The target, a twin-arginine translocation signal domain-containing protein (possibly just one domain of it), poses a mixed chemical problem. Its site combines strands bearing acidic and hydrophobic side chains with loops where glycines leave the backbone exposed. A binder must cover the greasy parts without burying polar groups unpaired. All structures here are computed, and every change in binding is a prediction rather than a measurement.

Target sequence: MKRREFLKKASTVATIGGVVATAGCIGGGGGLEIQSHRASSGMFGGLEIVGTAKNTSSRTLSYAQVEAVFYDSRGTQLESGFDNINNLGAGRTWEFSIPYLGFDESRVHSYEVFAR

Starting nanobody sequence: QVQLVESGGGLVQAGGSLRLSCAASGFTISTYHAYWYRQAPGKEREWVAAISKNGVSTRYADSVKGRFTISRDNAKNTVYLQMNSLKPEDTAVYYCNVRRVRPSGPDIAYWGQGTQVTVSA

In silico complex, binder last:
């Protein structure tokens, strides 16, 4: 899949029902796995990325983080955001919510999520 | 008995300050983003300020930027709005709102009943 076509597909799906971005979604940060994510424009406005992440390790994660990086239609990186949790137990799933709080929300075209 | 209760409103002269509080009971606000709205008589309710659940990110309407500060104390289950340099056009009922968008399931939101702020010339 060409890069330009990938961005078009991600943009189209993200506008209506949320998009499962594929790059960088599986964590290298000690067992945190992102299992779902989507873009939402709730009834109160504002773009946010909501989803689930699971501690797939056998240990409690003392700190877990999901970062969202946002892009415009040309692929230019915009503001990023994150959500975090302390002491996520082994095998437990965490619901994350990451608001976009940059001044240029109307430019946002796509996003990627990363477990940290 | 889930509820949000605003307090701290009142009558103040222009240029004065007030601090509003929004105390949650029956649920824990640490997993909710928090918002302040206001509504003047005969007008639509308008957004004033927002703070993310972890307290790191804030956003303000242009009309209050630089004068109002939203904050939260999750240990006290409370959200605050510090209002400085108040103007007559800030006169309104102020509402606290907390919201949680879930990856699946319904969005959850709670509203307070409001507290009156009146700014006299």
């Amino acid at each position: 899949m060409k890069r330009r076509e990938f961005l078009k597909k991600a943009s189209t799906v993200a506008t209506i029902g949320g998009v499962v971005a594929t790059a960088g979604c599986i964590g290298g940060g000690g067992g945190l796995e992102i299992q779902s994510h989507r873009a939402s424009s709730g009834m109160f406005g504002g773009l946010e990325i909501v989803g689930t992440a699971k501690n797939t390790s056998s240990r409690t994660l003392s700190y877990a983080q999901v970062e969202a990086v946002f892009y415009d239609s040309r692929g230019t990186q915009l503001e990023s955001g994150f959500d975090n949790i302390n002491n996520l137990g082994a095998g437990r799933t965490w619901e994350f919510s990451i608001p976009y709080l940059g001044f240029d929300e109307s430019r946002v075209h796509s996003y990627e999520v990363f477990a940290r | 008995q889930v509820q949000l209760v605003e307090s701290g409103g009142g009558l103040v002269q222009a240029g004065g300050s007030l601090r509003l509080s929004c105390a949650a009971s029956g649920f824990t606000i640490s997993t909710y983003h928090a918002y302040w709205y206001r509504q003047a008589p005969g007008k639509e309710r308008e957004w004033v300020a927002a703070i993310s659940k972890n307290g790191v990110s804030t956003r303000y309407a242009d009309s209050v930027k630089g004068r109002f500060t939203i904050s939260r104390d999750n240990a006290k289950n409370t959200v605050y709005l510090q209002m400085n340099s108040l103007k007559p056009e800030d006169t309104a009922v102020y509402y606290c709102n907390v919201r949680r968008v879930r990856p699946s399931g319904p969005d959850i939101a709670y509203w307070g009943q409001g507290t009156q702020v009146t700014v006299s010339a």

Numbering runs sequentially along each chain, without an antibody scheme. Target residues are labelled as such, and all others belong to the nanobody. Each variant is built on and compared with the incumbent, the best design so far.

We begin with N to W at position 97 and R to H at position 102, both in CDR3. N97 has no steady contact, while R102 forms a salt bridge with target E95 and a backbone hydrogen bond to target R38. This variant's predicted affinity for the target increases, making it the incumbent. W97 lies against target F44, and H102 hydrogen-bonds to both former partners. Framework Y37 gains a bond to target F44's backbone, as R99 and A109 leave that residue. Aromatic packing plausibly helps, though neither substitution is tested alone.

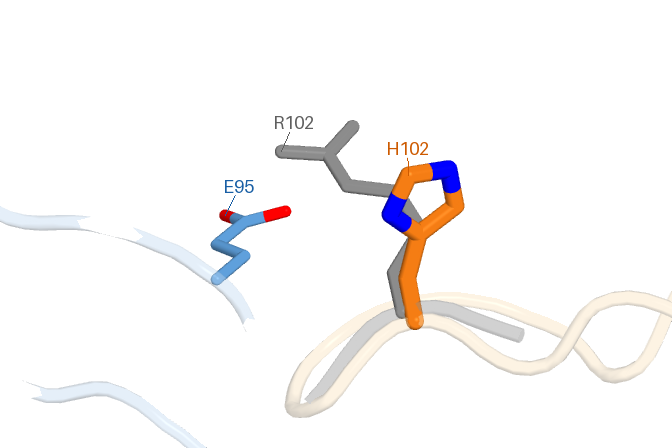
R to H at position 102 beside target E95, with old side chains gray, new ones orange and target residues blue. The close-ups each come from a single predicted structure, whose polar contacts are dashed; the text goes by what most predictions agree on, which may be fewer bonds.

Next come Y to T at position 35, R to Y at 59 and R to K at 99. Y35 (CDR1) touches target G46, and R59 (CDR2) contacts target L101. R99 pairs with target E48, hydrogen-bonds to target S40 and G46, and touches target S41. Note on this trio: predicted binding goes down sharply. No reliable pose emerges, perhaps partly because lysine keeps arginine's charge without its branched hydrogen-bonding tip.

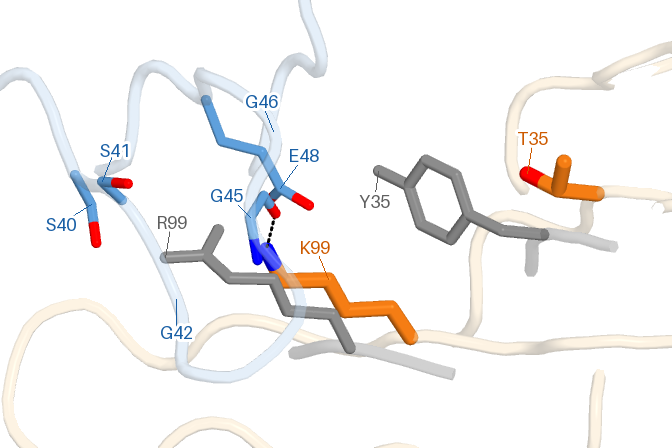
R to K at 99 and Y to T at 35, with target S40, G46 and E48.

Consider Y to F at position 35, S to N at 57 and V to S at 101. Y35 meets target G46, S57 (CDR2) grazes target F82 and L101, and V101 (CDR3) rests on target S40, E48 and V50. If we introduce these, we see much looser predicted binding. The complex cannot be placed confidently, and losing valine's nonpolar surface is one possible cause.

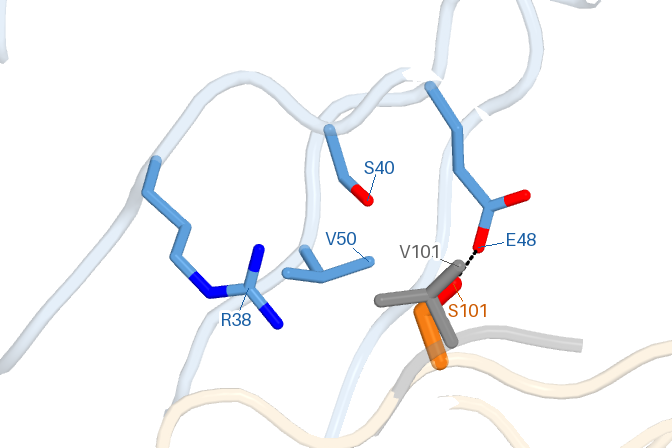
V to S at 101, with target S40, E48 and V50.

R to I at position 59 and R to Y at 99 replace the arginines contacting target L101 and E48, respectively. The variant's modelled affinity decreases greatly. Its pose is uncertain, and it has given up two charged hydrogen-bond donors facing an acidic site.

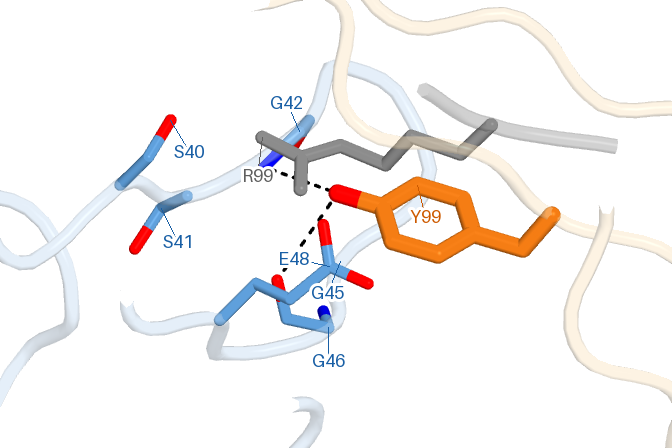
R to Y at 99, with target S40, G46 and E48.

Now take A to G at position 50, N to H at 54 and G to R at 105. In CDR2, A50 brushes target L101 and N54 hydrogen-bonds to target N84. In CDR3, G105 skims target R38. Note on this set: predicted binding goes up, and all three carry forward. H54 bonds to both target D83 and N84, while G50 and R105 remain marginal. Y35 also gains target L101, and R59 gains target E79. The added hydrogen bond may contribute, but the credit cannot be divided.

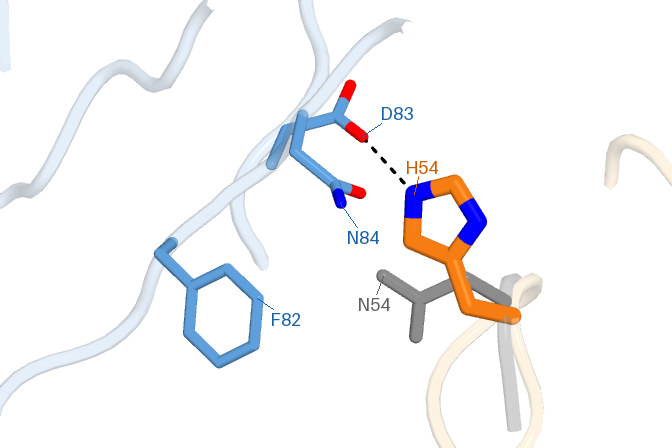
N to H at 54, with target F82, D83 and N84.

I to L at position 51 alters a CDR2 residue that hardly reaches target L101. If we introduce it, we should see far looser binding in the model. No dependable pose results, and the contacts do not explain why. Isoleucine's branching may support the nanobody's own structure.

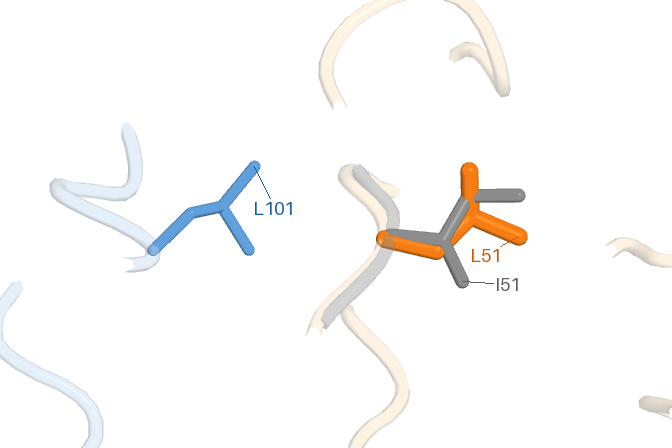
I to L at 51, overlaid on the earlier pose, with target L101.

G to Q at position 50 and I to N at 51 change neighbours that both graze target L101. This variant's computed affinity falls steeply. Its placement is unresolved, and position 51's apparent dependence on isoleucine could be enough to account for that.

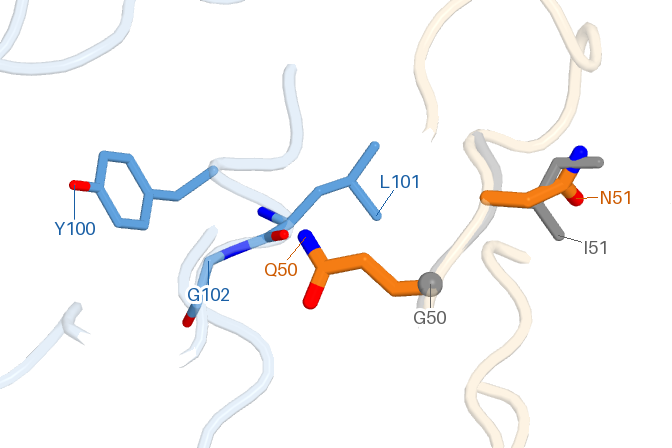
G to Q at 50 and I to N at 51, overlaid on the earlier pose, with target Y100, L101 and G102.

H to S at position 54 replaces the partner of target D83 and N84, while R to L at 99 replaces that of target S40, G46 and E48. Note on this pair: predicted binding drops a long way. There is no trustworthy pose, possibly because two polar networks are disturbed with nothing to compensate.

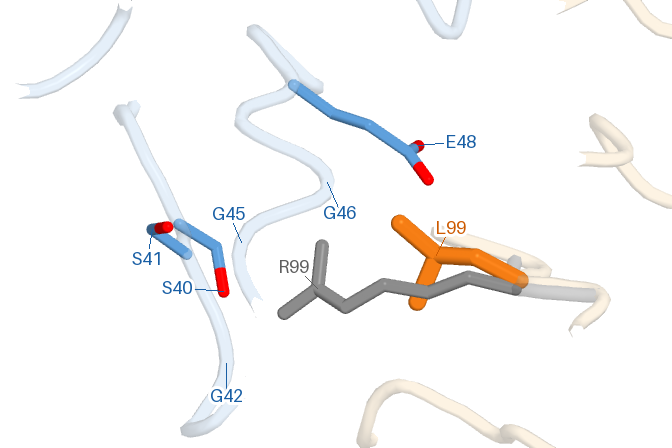
R to L at 99, overlaid on the earlier pose, with target S40, G46 and E48.

We turn to R to K at position 59 and V to P at 101. R59 now spans target E79, Y100, L101 and G102, with a salt bridge to target D104. V101 sits on target S40, E48 and V50. With both substitutions, we see much looser modelled binding. The pose is doubtful: lysine may not cover so many partners, and proline may distort CDR3.

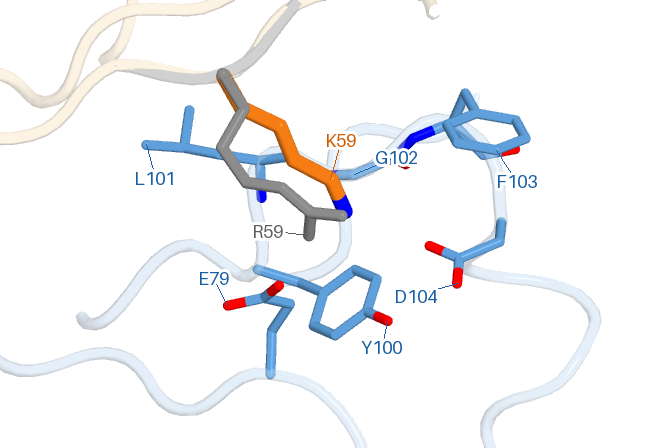
R to K at 59, overlaid on the earlier pose, with target E79, L101 and D104.

Another variant combines Y to F at position 32, R to L at 99 and V to R at 101. Y32 (CDR1) has no stable contact, R99 engages target S40, S41, G46 and E48, and V101 touches target S40, E48 and V50. Its predicted affinity increases, and it becomes the incumbent. F32 stays out of contact, and L99 keeps only target G46. R101 lies along target S40, S41 and E48 and hydrogen-bonds to the backbone of target G45 and G46, while R105 gains a salt bridge with target E95. R101 seems to inherit much of R99's job, which could explain why leucine is tolerated here but was not in the earlier pair.

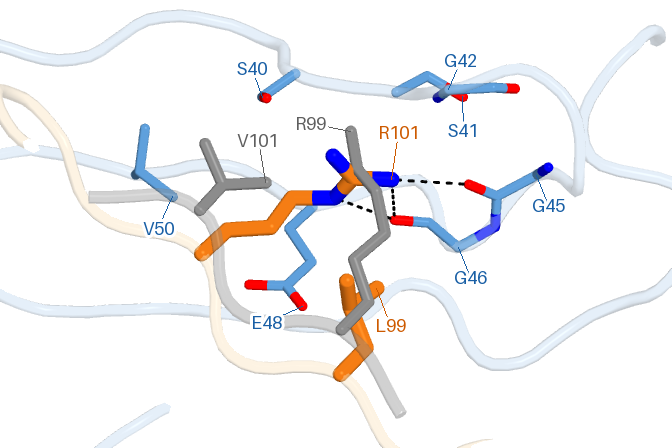
V to R at 101 and R to L at 99, with target S40, G45, G46 and E48.

R to L at position 101 changes only that arginine, the partner of target G45 and G46. Note on this substitution: computed binding goes down heavily. No convincing pose remains. Leucine's side chain cannot donate hydrogen bonds, which suggests that this glycine loop needs a polar partner.

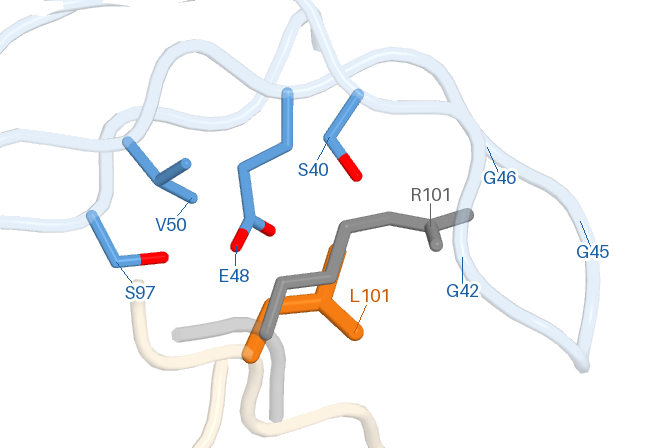
R to L at 101, with target G45, G46 and E48.

Consider S to P at position 52, P to K at 103 and D to P at 107. S52 skims target P99 and L101, and D107 skims target S40. P103 nestles against target V50, G51 and E95, its backbone bonded to target R38. If we introduce all three, predicted binding is far looser. The docking is uncertain, perhaps because adding and removing prolines reshapes CDR2 and CDR3.

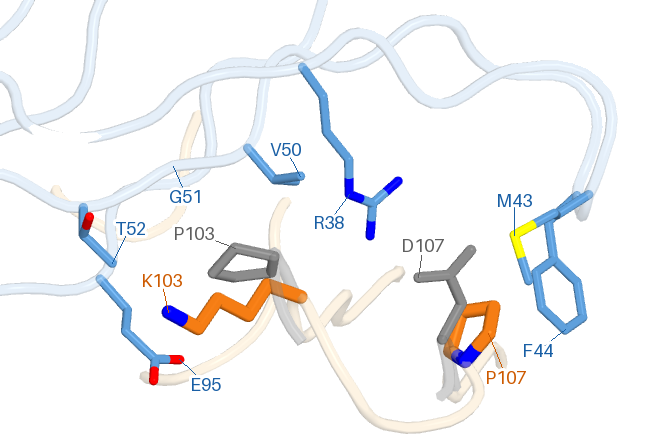
P to K at 103 and D to P at 107, with target R38, V50 and E95.

Next are H to F at position 33, S to G at 57 and D to S at 107. H33 (CDR1) touches target E48 and P99 and hydrogen-bonds to target S97, while the other two make only glancing contact. The variant's expected affinity decreases greatly. No pose is well supported. Phenylalanine lacks histidine's hydrogen-bonding nitrogens, though its share of the loss is unknown.

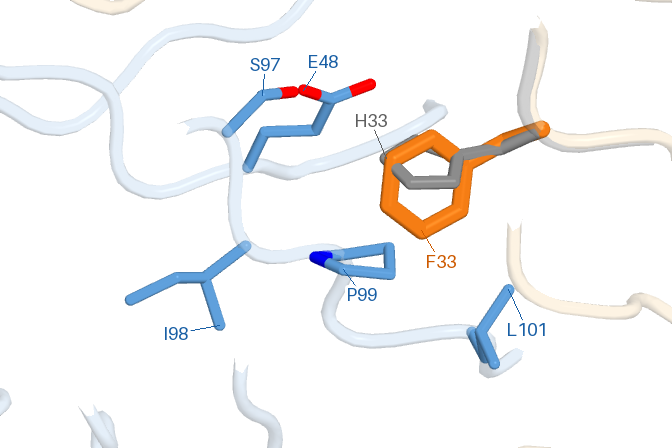
H to F at 33, overlaid on the earlier pose, with target E48, S97 and P99.

W to H at position 97 shrinks the ring covering target F44, G45 and G46. Note on this change: predicted binding goes down sharply. The model finds no secure placement, suggesting that a smaller, more polar ring cannot replace tryptophan's broad face.

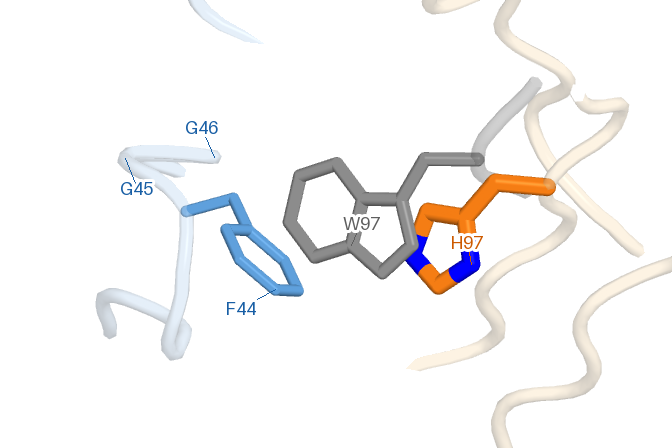
W to H at 97, with target F44, G45 and G46.

Now take L to K at position 99, R to Y at 101 and H to M at 102. L99 touches target G46, R101 bonds to target G45 and G46, and H102's backbone bonds to target R38. If we introduce these, we see much looser computed binding. The pose is unreliable, and lysine at 99 apparently cannot make up for the missing arginine in this setting.

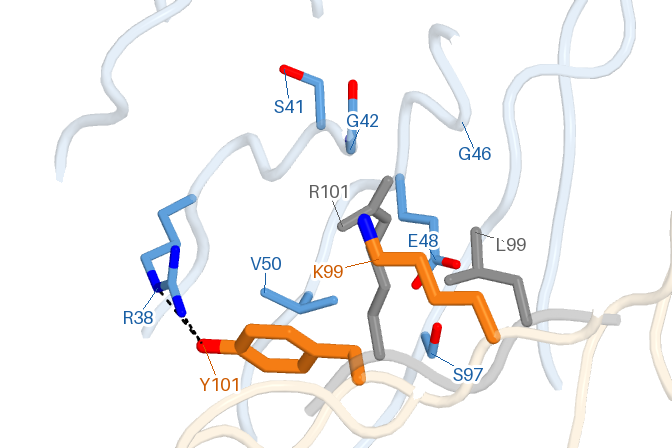
R to Y at 101 and L to K at 99, with target S41, G46 and E48.

W to I at position 97 replaces the cover over target F44, G45 and G46, and R to V at 105 replaces a salt bridge partner of target E95. This variant's predicted affinity falls greatly. No confident complex forms. Hydrophobicity alone may be insufficient at 97, but the lost charge confounds that reading.

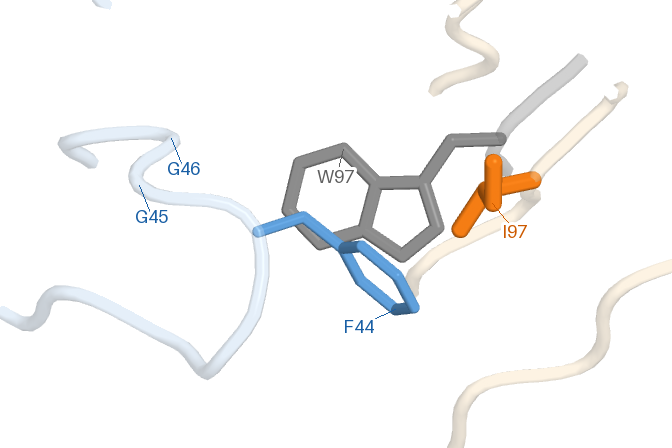
W to I at 97, with target F44, G45 and G46.

S to Q at position 57 lengthens a residue that scarcely reaches target F82 and L101. Note on this substitution: predicted binding goes up, giving a new incumbent. Q57 lies against target G81 and F82 and hydrogen-bonds to the latter's backbone. Glutamine likely has the reach to put its amide on this strand.

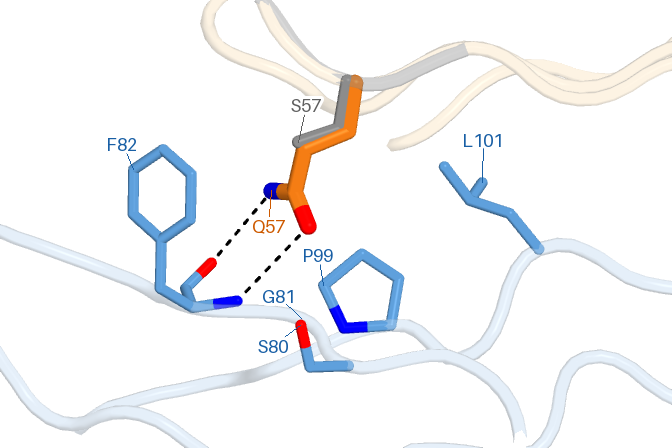
S to Q at 57, with target G81, F82 and L101.

Q to Y at position 57 exchanges that amide, bonded to target F82, for a ring. If we introduce it, modelled binding is far looser, so glutamine stays. Y57 touches target G81, F82 and L101 but loses the hydrogen bond. The extra packing apparently cannot repay that loss.

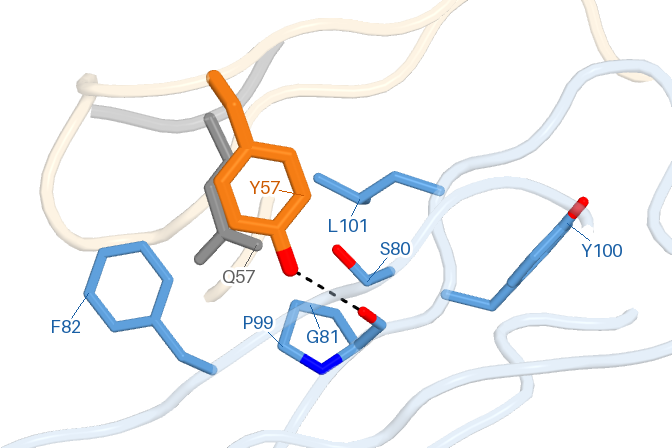
Q to Y at 57, with target G81, F82 and L101.

The best design overall is the Q57 incumbent, which also carries F32, G50, H54, W97, L99, R101, H102 and R105. It has a confidently modelled interface and far better predicted binding than the start.

Final sequence: QVQLVESGGGLVQAGGSLRLSCAASGFTISTFHAYWYRQAPGKEREWVAGISKHGVQTRYADSVKGRFTISRDNAKNTVYLQMNSLKPEDTAVYYCWVLRRHPSRPDIAYWGQGTQVTVSA

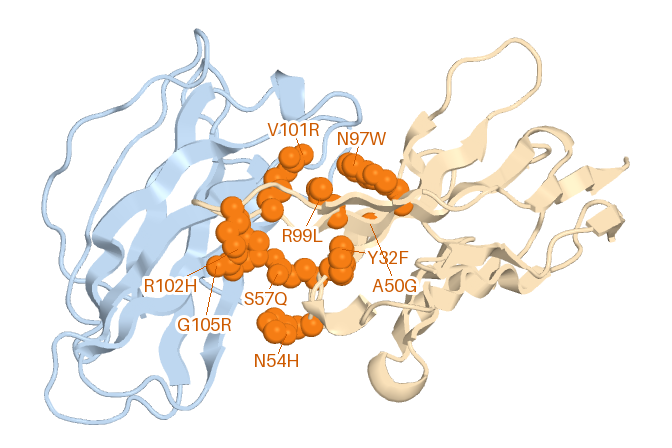
The final complex, with the target pale blue, the nanobody pale orange and side chains that differ from the start as orange spheres.

Against this target, the predictions favor a broad aromatic at position 97 over target F44, G45 and G46, an arginine at 101 bonding to that loop's backbone, and glutamine at 57 bonding to target F82. Single substitutions support each of these. With less direct evidence, they favor complementing the target's acids: K53 and H54 at target D83, R59 at target D104, and H102 and R105 at target E95. H33 against target E48 and P99, P103 against target V50, and framework Y37, W47 and W111 on the target's loops supply further contact.

The predictions argue against shrinking W97, leaving the glycine loop without an arginine from 99 or 101, and trading a backbone hydrogen bond for bulk. They also favor keeping I51, where even a conservative change proves costly in the model despite minimal contact with the target.